A minibinder against a nuclear transport factor 2 family protein

The target, a nuclear transport factor 2 family protein from Propionibacteriales: MEAAVNKQAAINGYAAFSAMDPEAAMKDISDSILWVVGGNNLLTGEYVGKQAVGDLWMKIVEKGFKTTPREFIAEGDKVVVLCDTELDGELGQTADVLSYDAEGKLVRFDTFGDEAVLDRVFPI

The starting binder, a helical design of 82 residues: GLTREQRRRIRRLRREVIAVYRRVAARQKARADGERDREDEAARRLELFKFVFSFVKALRQAKTEADLRALEESLREFGREQ

A model of the two together, with the target as the first chain:
Amino acid sequence: MEAAVNKQAAINGYAAFSAMDPEAAMKDISDSILWVVGGNNLLTGEYVGKQAVGDLWMKIVEKGFKTTPREFIAEGDKVVVLCDTELDGELGQTADVLSYDAEGKLVRFDTFGDEAVLDRVFPI
Amino acid sequence: GLTREQRRRIRRLRREVIAVYRRVAARQKARADGERDREDEAARRLELFKFVFSFVKALRQAKTEADLRALEESLREFGREQ
Repeated sequence: MEAAVNKQAAINGYAAFSAMDPEAAMKDISDSILWVVGGNNLLTGEYVGKQAVGDLWMKIVEKGFKTTPREFIAEGDKVVVLCDTELDGELGQTADVLSYDAEGKLVRFDTFGDEAVLDRVFPI
Repeated sequence: GLTREQRRRIRRLRREVIAVYRRVAARQKARADGERDREDEAARRLELFKFVFSFVKALRQAKTEADLRALEESLREFGREQ
């Protein structure tokens, strides 16, 4: 969709997740969502579909995950979100890259900057 | 503020609601055996997500022993209904 529309969808999604409203948080997520977790940890891999993403969300919520977006940068079909995070009491920062389709649905989510924290909190 | 014991109970309750999530989600998946059953599973999974997120939100907002007791009861009741 247009960058401004994608940006607003991202803003709404992060606000809904912070409010612990999963239906609202998933409103603009595609049924074909690909959510990618990097690093070398128990979560590392690809999560396809809303159920798998929800299962991933449960694992990080169990460890007290919180994210506070500081800036949304939209261009083309992508939104980059710069976030301050907390996980298992450790503070961190991420850049999340969100890719949207022509219907304005999130089809891919990549997070960068959290690999060392994830490796420590979810050790193999 | 909350006592050290109450903070430990909050961490325990957070683990417990996630454990309930895992057990219920696994039972839902094991019962699905067709396209209509998968659609019903998706709706049930969304309701499960809603309960868990609402419970975690309430845990983050808990301020009193009464708040913790109410959350413990709601988790037991939810578990019985599944």

The site is a mostly helical surface of the target. Phe17, Met20, Pro22, Met26, Trp57, Met58 and Val61 form a nonpolar patch, accompanied by the acidic Glu23, Asp55 and Glu62. The binder lays its second helix across this patch, while its first helix meets target Asp55, Met58 and Glu62. All structures and binding effects described here are computed, not measured.

Each candidate is made from the best design so far, called the reference, and compared with it. Mutations are always in the binder.

1. Lys50→Tyr replaces a second-helix lysine that rests against target Pro22 and forms a salt bridge with target Glu23. The candidate is predicted to be a far poorer binder than the reference. The tyrosine touches both target residues but has no charge to offer the carboxylate, so the lost ion pair is the likely cause. The starting design remains the reference.

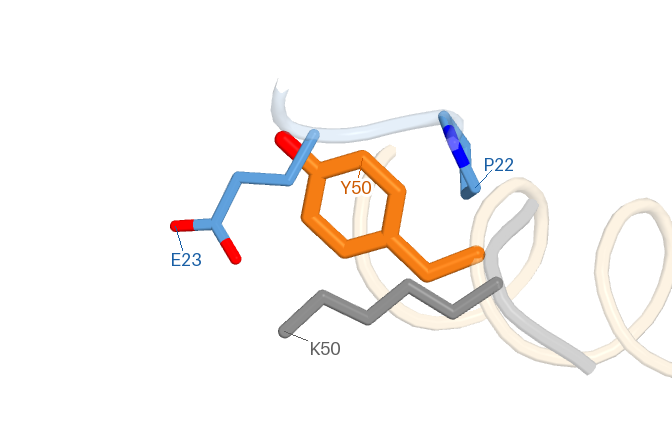
Lys50→Tyr beside target Pro22 and Glu23, with the old side chain in gray, the new one in orange and target residues in blue. These views use one predicted model apiece and draw its polar contacts as dashes; the description keeps to bonds found in a majority of the models.

2. Arg14→His changes a first-helix residue that hydrogen-bonds to the backbone of target Glu62. With this mutation, the binder is expected to grip the target less well, and Arg14 stays. Histidine touches Glu62 without the hydrogen bond. Other contacts also shift, including the loss of binder Arg60's bond to the backbone of target Phe65, so the cost cannot be assigned to one interaction.

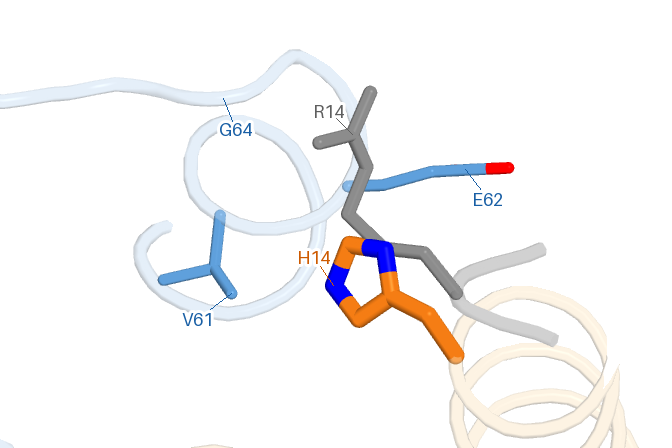
Arg14→His with target Val61, Glu62 and Gly64.

3. Ile18→Val shortens a first-helix side chain lying against target Met58 and Glu62. In predicted binding, the variant is improved, and it becomes the reference. Valine keeps both contacts, while binder Arg14 gains target Gly64, binder Phe49 gains target Met58, and binder Tyr21 loses some contact with target Asp55. The smaller side chain may let the helices settle a little differently on the site.

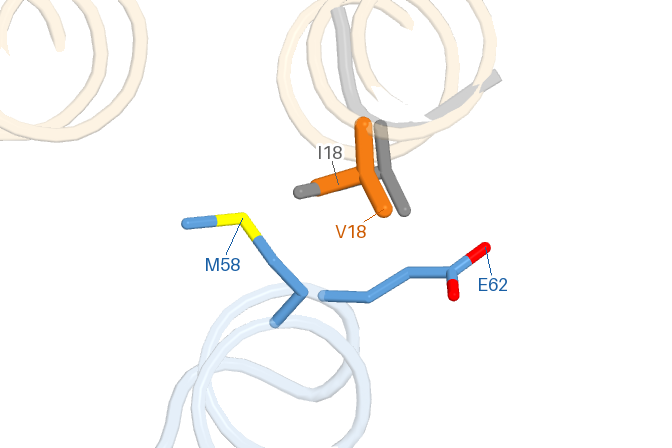
Ile18→Val with target Met58 and Glu62.

4. Leu46→Met alters a second-helix residue that touches target Glu23. The prediction is a better binder than the reference, and Met46 is carried forward with Val18. Methionine reaches target Pro22 as well as Glu23, and binder Lys57 gains a hydrogen bond to the backbone of target Ala19, although binder Phe49 leaves target Met58. A flexible, unbranched chain plausibly fits better beside the proline ring.

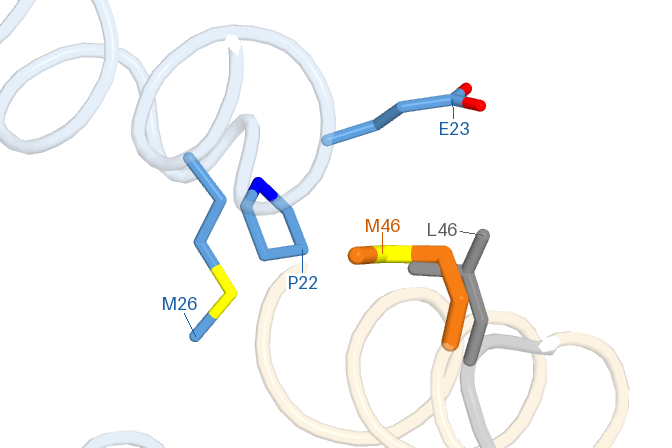
Leu46→Met with target Pro22, Glu23 and Met26.

5. Arg14→Glu reverses the charge of a residue that now touches target Glu62 and Gly64 and bonds to the Glu62 backbone. With this mutation, the modelled grip is far weaker, and the candidate is set aside. The glutamate makes no lasting contact, and neighboring binder Arg15 also loses Glu62. Repulsion between the new carboxylate and the target's is a reasonable explanation.

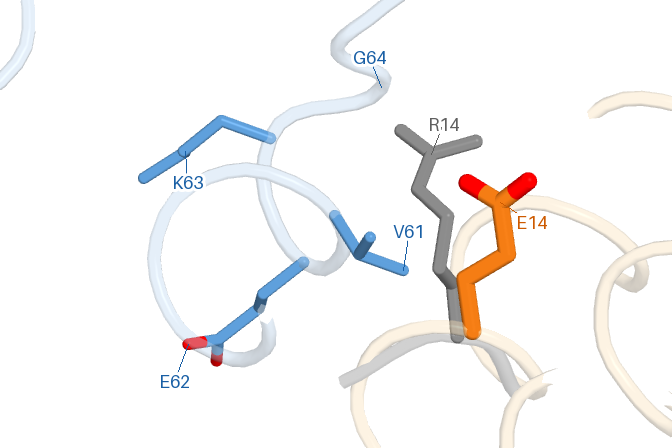
Arg14→Glu with target Val61, Glu62, Lys63 and Gly64.

6. Arg11→Lys exchanges basic residues at a first-helix position with no steady target contact. Computed binding is essentially unchanged, and the reference stands. Lysine does not engage the target either, as suits a conservative exchange outside the interface.

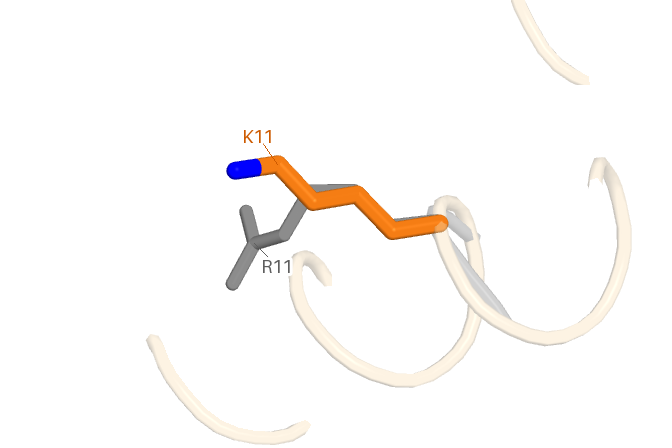
Arg11→Lys, with no target residue close enough to be drawn.

7. Ser74→Arg puts a long, charged side chain on the third helix, where serine has no regular partner on the target. The candidate is predicted to be on par with the reference and is not kept. Arginine finds no partner either, which suggests that extra positive charge does little away from the site's acidic residues.

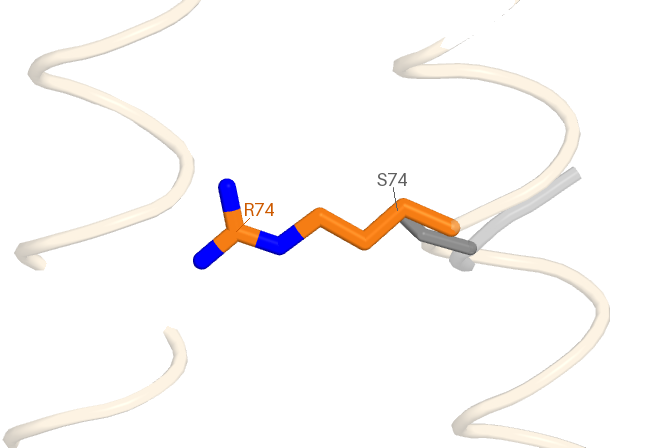
Ser74→Arg, with no target residue near enough to show.

8. Tyr21→Phe removes the hydroxyl from a first-helix residue that hydrogen-bonds to target Asp55 and lies against Asp55 and Met58. This binder is expected to grip the target about as well as before, and Tyr21 stays. Phenylalanine keeps only Met58, but binder Arg45 gains a hydrogen bond to the backbone of target Gln51. Either the hydroxyl contributes little or such adjustments offset its loss.

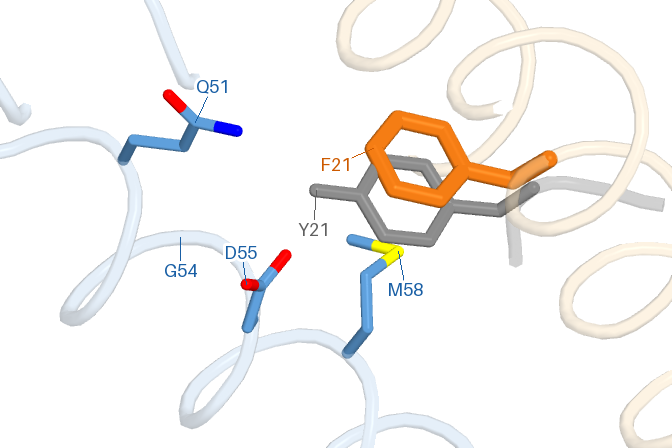
Tyr21→Phe with target Gln51, Gly54, Asp55 and Met58.

9. Arg15→His/Arg45→Gln replaces a first-helix arginine touching target Glu62 and a second-helix arginine touching target Gln51. In predicted binding, the variant is about the same, and neither mutation is kept. Both new residues retain those contacts, and His15 adds a hydrogen bond to Glu62. Neither arginine forms a salt bridge with the target in this reference, which may be why polar substitutes suffice.

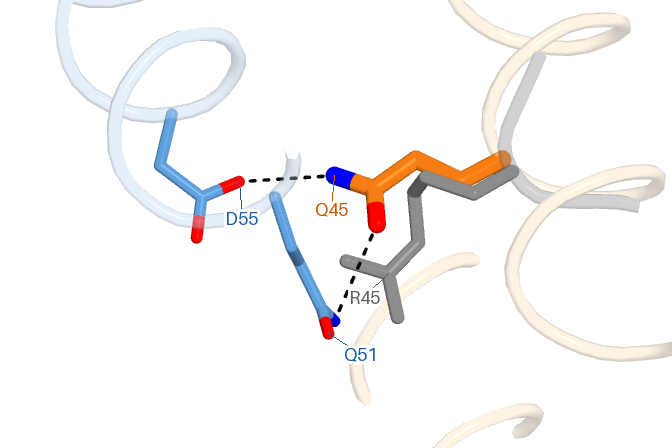
Arg45→Gln with target Gln51 and Asp55.

10. Arg22→Lys/Val56→Ser changes a first-helix residue in a salt bridge with target Glu62 and a second-helix residue seated against target Met20 and Val61. The candidate is computed to be a poorer binder than the reference and is dropped. Lys22 keeps the charge but holds no steady contact, Ser56 only grazes the valine's partners, and binder Lys57 loses its bond to target Ala19. The missing ion pair and the thinner nonpolar contact could each contribute, and their effects cannot be separated here.

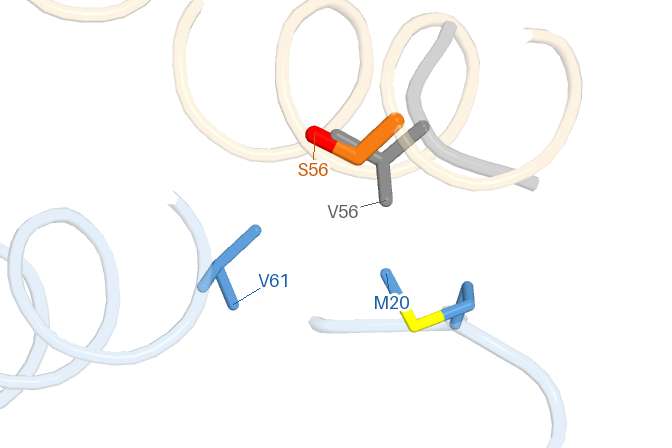
Val56→Ser with target Met20 and Val61.

11. Lys50→Met substitutes a neutral chain of similar shape for the lysine that lies along target Glu23 and pairs with its charge. With it, the predicted grip is far weaker, so Lys50 stays. Methionine touches target Pro22 instead, and the bond from binder Lys57 to target Ala19 disappears. Both tyrosine and methionine offer nonpolar contact here and both lose heavily, which points to the salt bridge as the important feature.

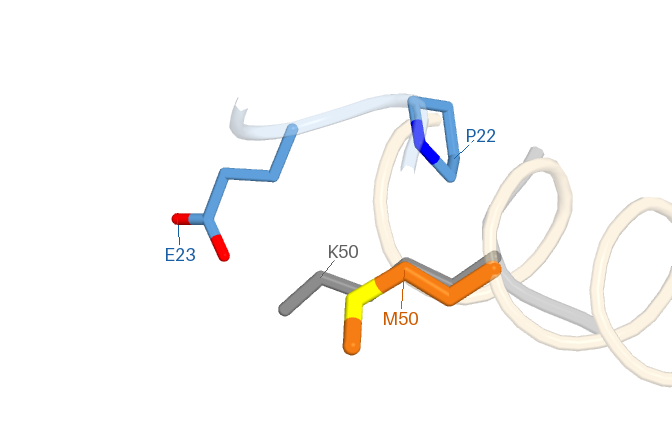
Lys50→Met with target Pro22 and Glu23.

12. Phe53→Ile removes a second-helix ring nestled among target Phe17, Met20, Pro22, Trp57 and Met58. Modelled binding is severely impaired, and the reference stands. Isoleucine reaches Met20, Pro22 and Met58 but neither aromatic residue, and binder Met46 loses its hold on target Pro22 and Glu23. The shorter, branched side chain probably cannot fill the space that the ring occupies.

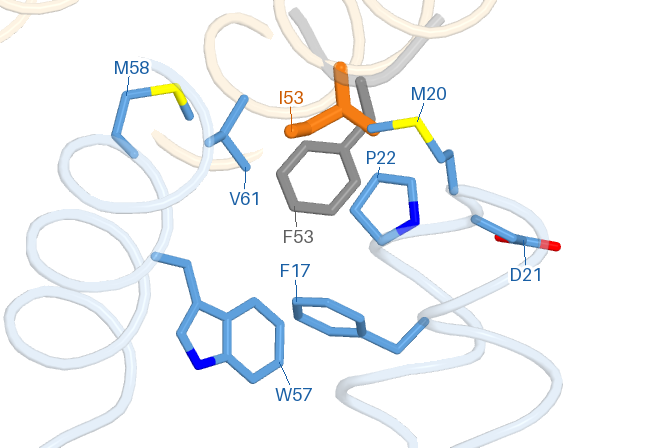
Phe53→Ile among target Phe17, Met20, Pro22, Trp57, Met58 and Val61.

13. Arg15→Ala cuts a side chain that touches target Glu62 down to a methyl group. The candidate is expected to match the reference and is not adopted. Alanine still touches Glu62, and no other contact changes. Together with candidate 9, this suggests that position 15 needs neither arginine's length nor its charge.

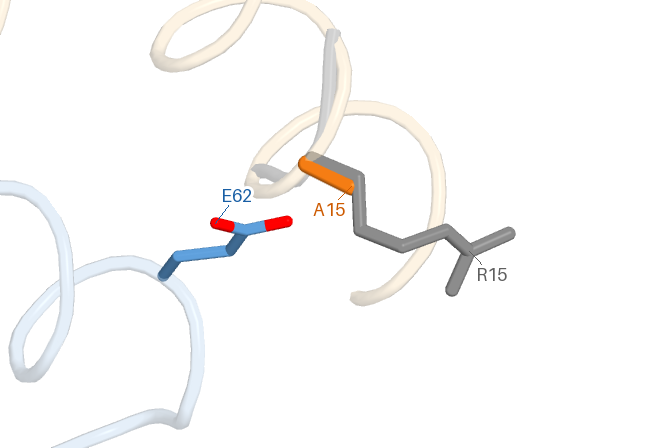
Arg15→Ala with target Glu62.

14. Tyr21→Leu/Arg22→His changes adjacent first-helix residues, the tyrosine meeting target Asp55 and Met58 and the arginine pairing with target Glu62. With these mutations, the computed grip is far worse, and both are discarded. The binder adopts a different pose, with Leu21 against target Leu82. His22 touches target Leu82, Cys83 and Gln93 and hydrogen-bonds to Gln93 and the Thr94 backbone. Removing both polar links may undermine the original arrangement, though neither mutation can be blamed alone.

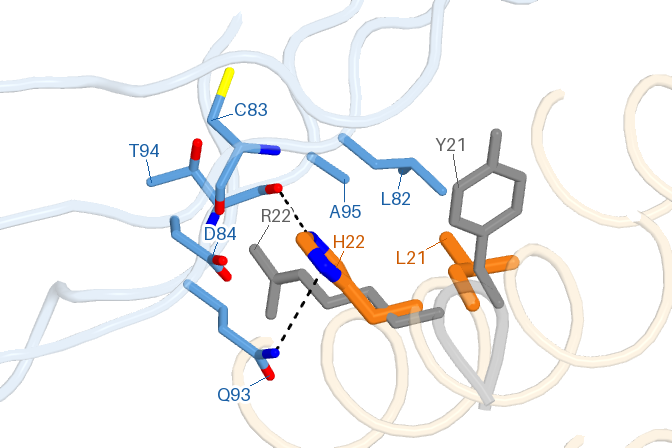
Tyr21→Leu/Arg22→His, with the old binder laid onto the new pose beside target Leu82, Cys83, Asp84, Gln93, Thr94 and Ala95.

15. Arg14→Leu puts a nonpolar residue in place of the arginine that touches target Glu62 and Gly64 and bonds to the Glu62 backbone. Predicted binding is about unchanged, and Arg14 is retained. Leucine rests against Glu62 without a hydrogen bond, while binder Met46 gains target Met26. The bond therefore seems dispensable, and the penalty for glutamate more likely reflects its negative charge. The contacts at this position do not explain why histidine fares worse.

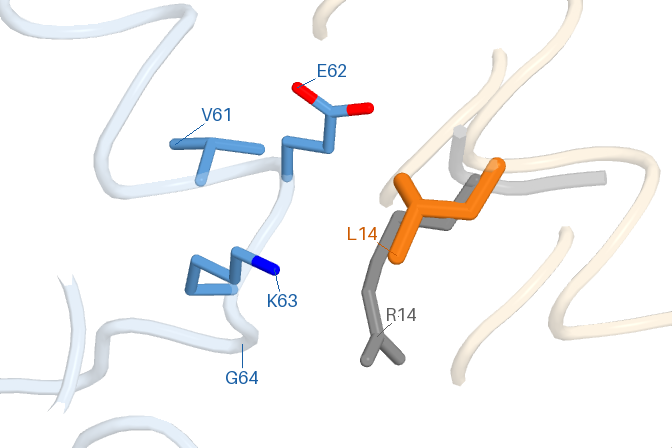
Arg14→Leu with target Val61, Glu62, Lys63 and Gly64.

16. Lys29→Asp/Phe49→Tyr changes a first-helix residue with no steady contact and a second-helix ring lying on target Pro22, Met26 and Gly54. The candidate is predicted to be a better binder and becomes the reference, carrying both mutations. Tyr49 keeps the ring's contacts, adds target Met58, and hydrogen-bonds to target Asp55 and the Gln51 backbone, whereas Asp29 only brushes Gln51. Binder Lys50 and Phe53 also gain target Pro22 and Val61, respectively. The new hydroxyl is a plausible source of the gain, but neither mutation is tested alone.

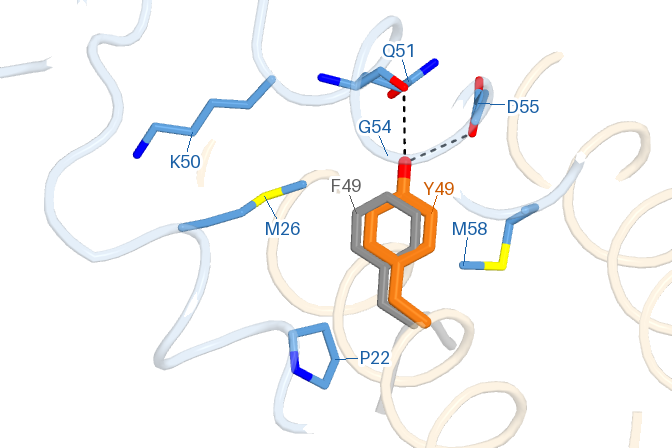
Phe49→Tyr with target Pro22, Met26, Gln51, Gly54, Asp55 and Met58.

17. Lys57→Arg alters a second-helix residue that leans on target Met20 and bonds to the backbone of target Ala19. This binder is modelled to grip the target about equally well, and Lys57 stays. Arginine preserves both interactions and adds a hydrogen bond to the Met20 backbone. That bond may bring little because it replaces one that water would otherwise make.

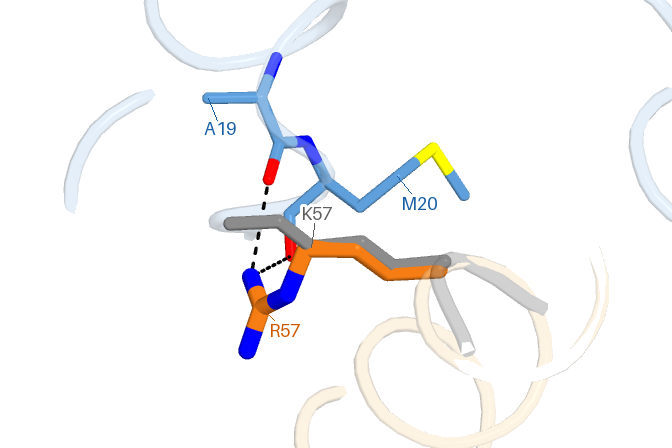
Lys57→Arg with target Ala19 and Met20.

18. Arg14→Leu is now made in the reference carrying Asp29 and Tyr49, where the arginine still meets target Glu62 and Gly64 and bonds to the Glu62 backbone. In computed binding, the variant is essentially unchanged, and it is not kept. Leucine again touches only Glu62, and binder Met46 again reaches target Met26. The tolerance for leucine thus appears to hold in both backgrounds.

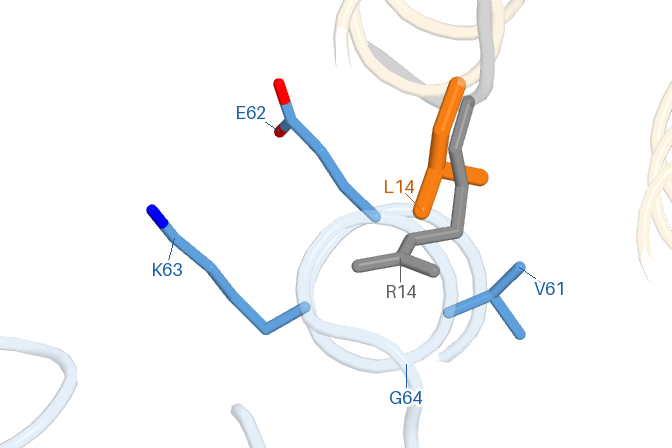
Arg14→Leu beside target Val61, Glu62, Lys63 and Gly64.

19. Arg45→His/Met46→Gly changes neighbors on the second helix. In this reference, Arg45 touches target Gln51 and forms a salt bridge with target Asp55, while Met46 covers target Pro22 and Glu23. The prediction is a far poorer binder, and the reference stands. His45 scarcely reaches Gln51, Gly46 has no steady contact, and binder Lys50 and Lys57 lose their links to target Pro22 and Ala19, respectively. The lost ion pair, the lost packing and glycine's tendency to loosen a helix may all contribute.

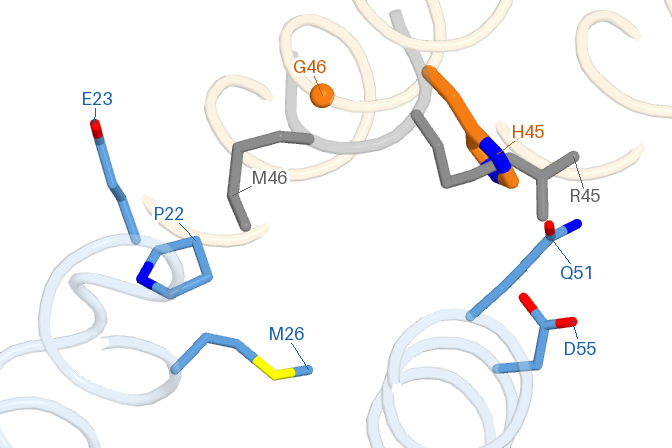
Arg45→His/Met46→Gly with target Pro22, Glu23, Met26, Gln51 and Asp55.

The best design overall is candidate 16, which differs from the start by Ile18→Val/Lys29→Asp/Leu46→Met/Phe49→Tyr. It is predicted to bind far better than the starting design, and its interface is modelled with confidence.

Its sequence: GLTREQRRRIRRLRREVVAVYRRVAARQDARADGERDREDEAARRMELYKFVFSFVKALRQAKTEADLRALEESLREFGREQ

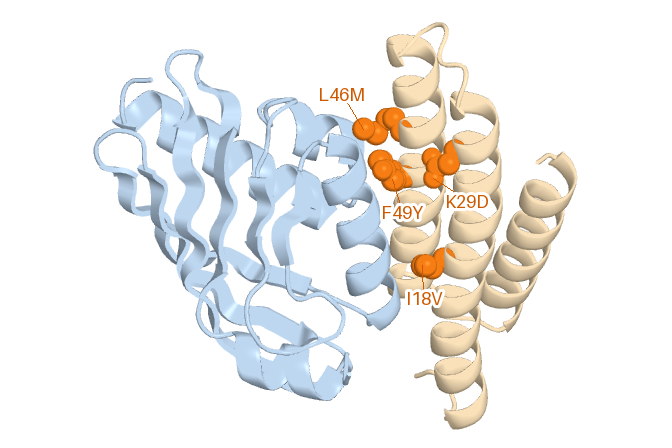
The whole final complex, with the target in pale blue, the binder in pale orange and the side chains that differ from the start as orange spheres.

Against this target, the predictions favor a binder helix that covers the nonpolar patch with large side chains. Phenylalanine at binder position 53 reaches target Phe17 and Trp57, and methionine at 46 is preferred to leucine beside target Pro22. Tyrosine at 49, favored in company with Asp29, combines ring contact with hydrogen bonds to target Gln51 and Asp55. Binder valines at 52 and 56 complete the cover over target Met58, Met20 and Val61, and on the first helix valine is preferred to isoleucine at 18.

Around the patch, the predictions favor positive charges placed to pair with the target's acids. The clearest case is binder Lys50 with target Glu23. Binder Arg22 and Arg45 pair with target Glu62 and Asp55, but their evidence comes only from double mutations, one of which tolerates glutamine at 45. Binder positions 11, 15, 57 and 74 accept the substitutions tried, as do 14 with leucine and 21 with phenylalanine.

The changes the predictions disfavor in the binder are a neutral residue at 50, a smaller aliphatic one at 53, and glutamate or histidine at 14. They also disfavor the paired changes that give up a salt bridge while shrinking a contacting side chain at 21, 46 or 56.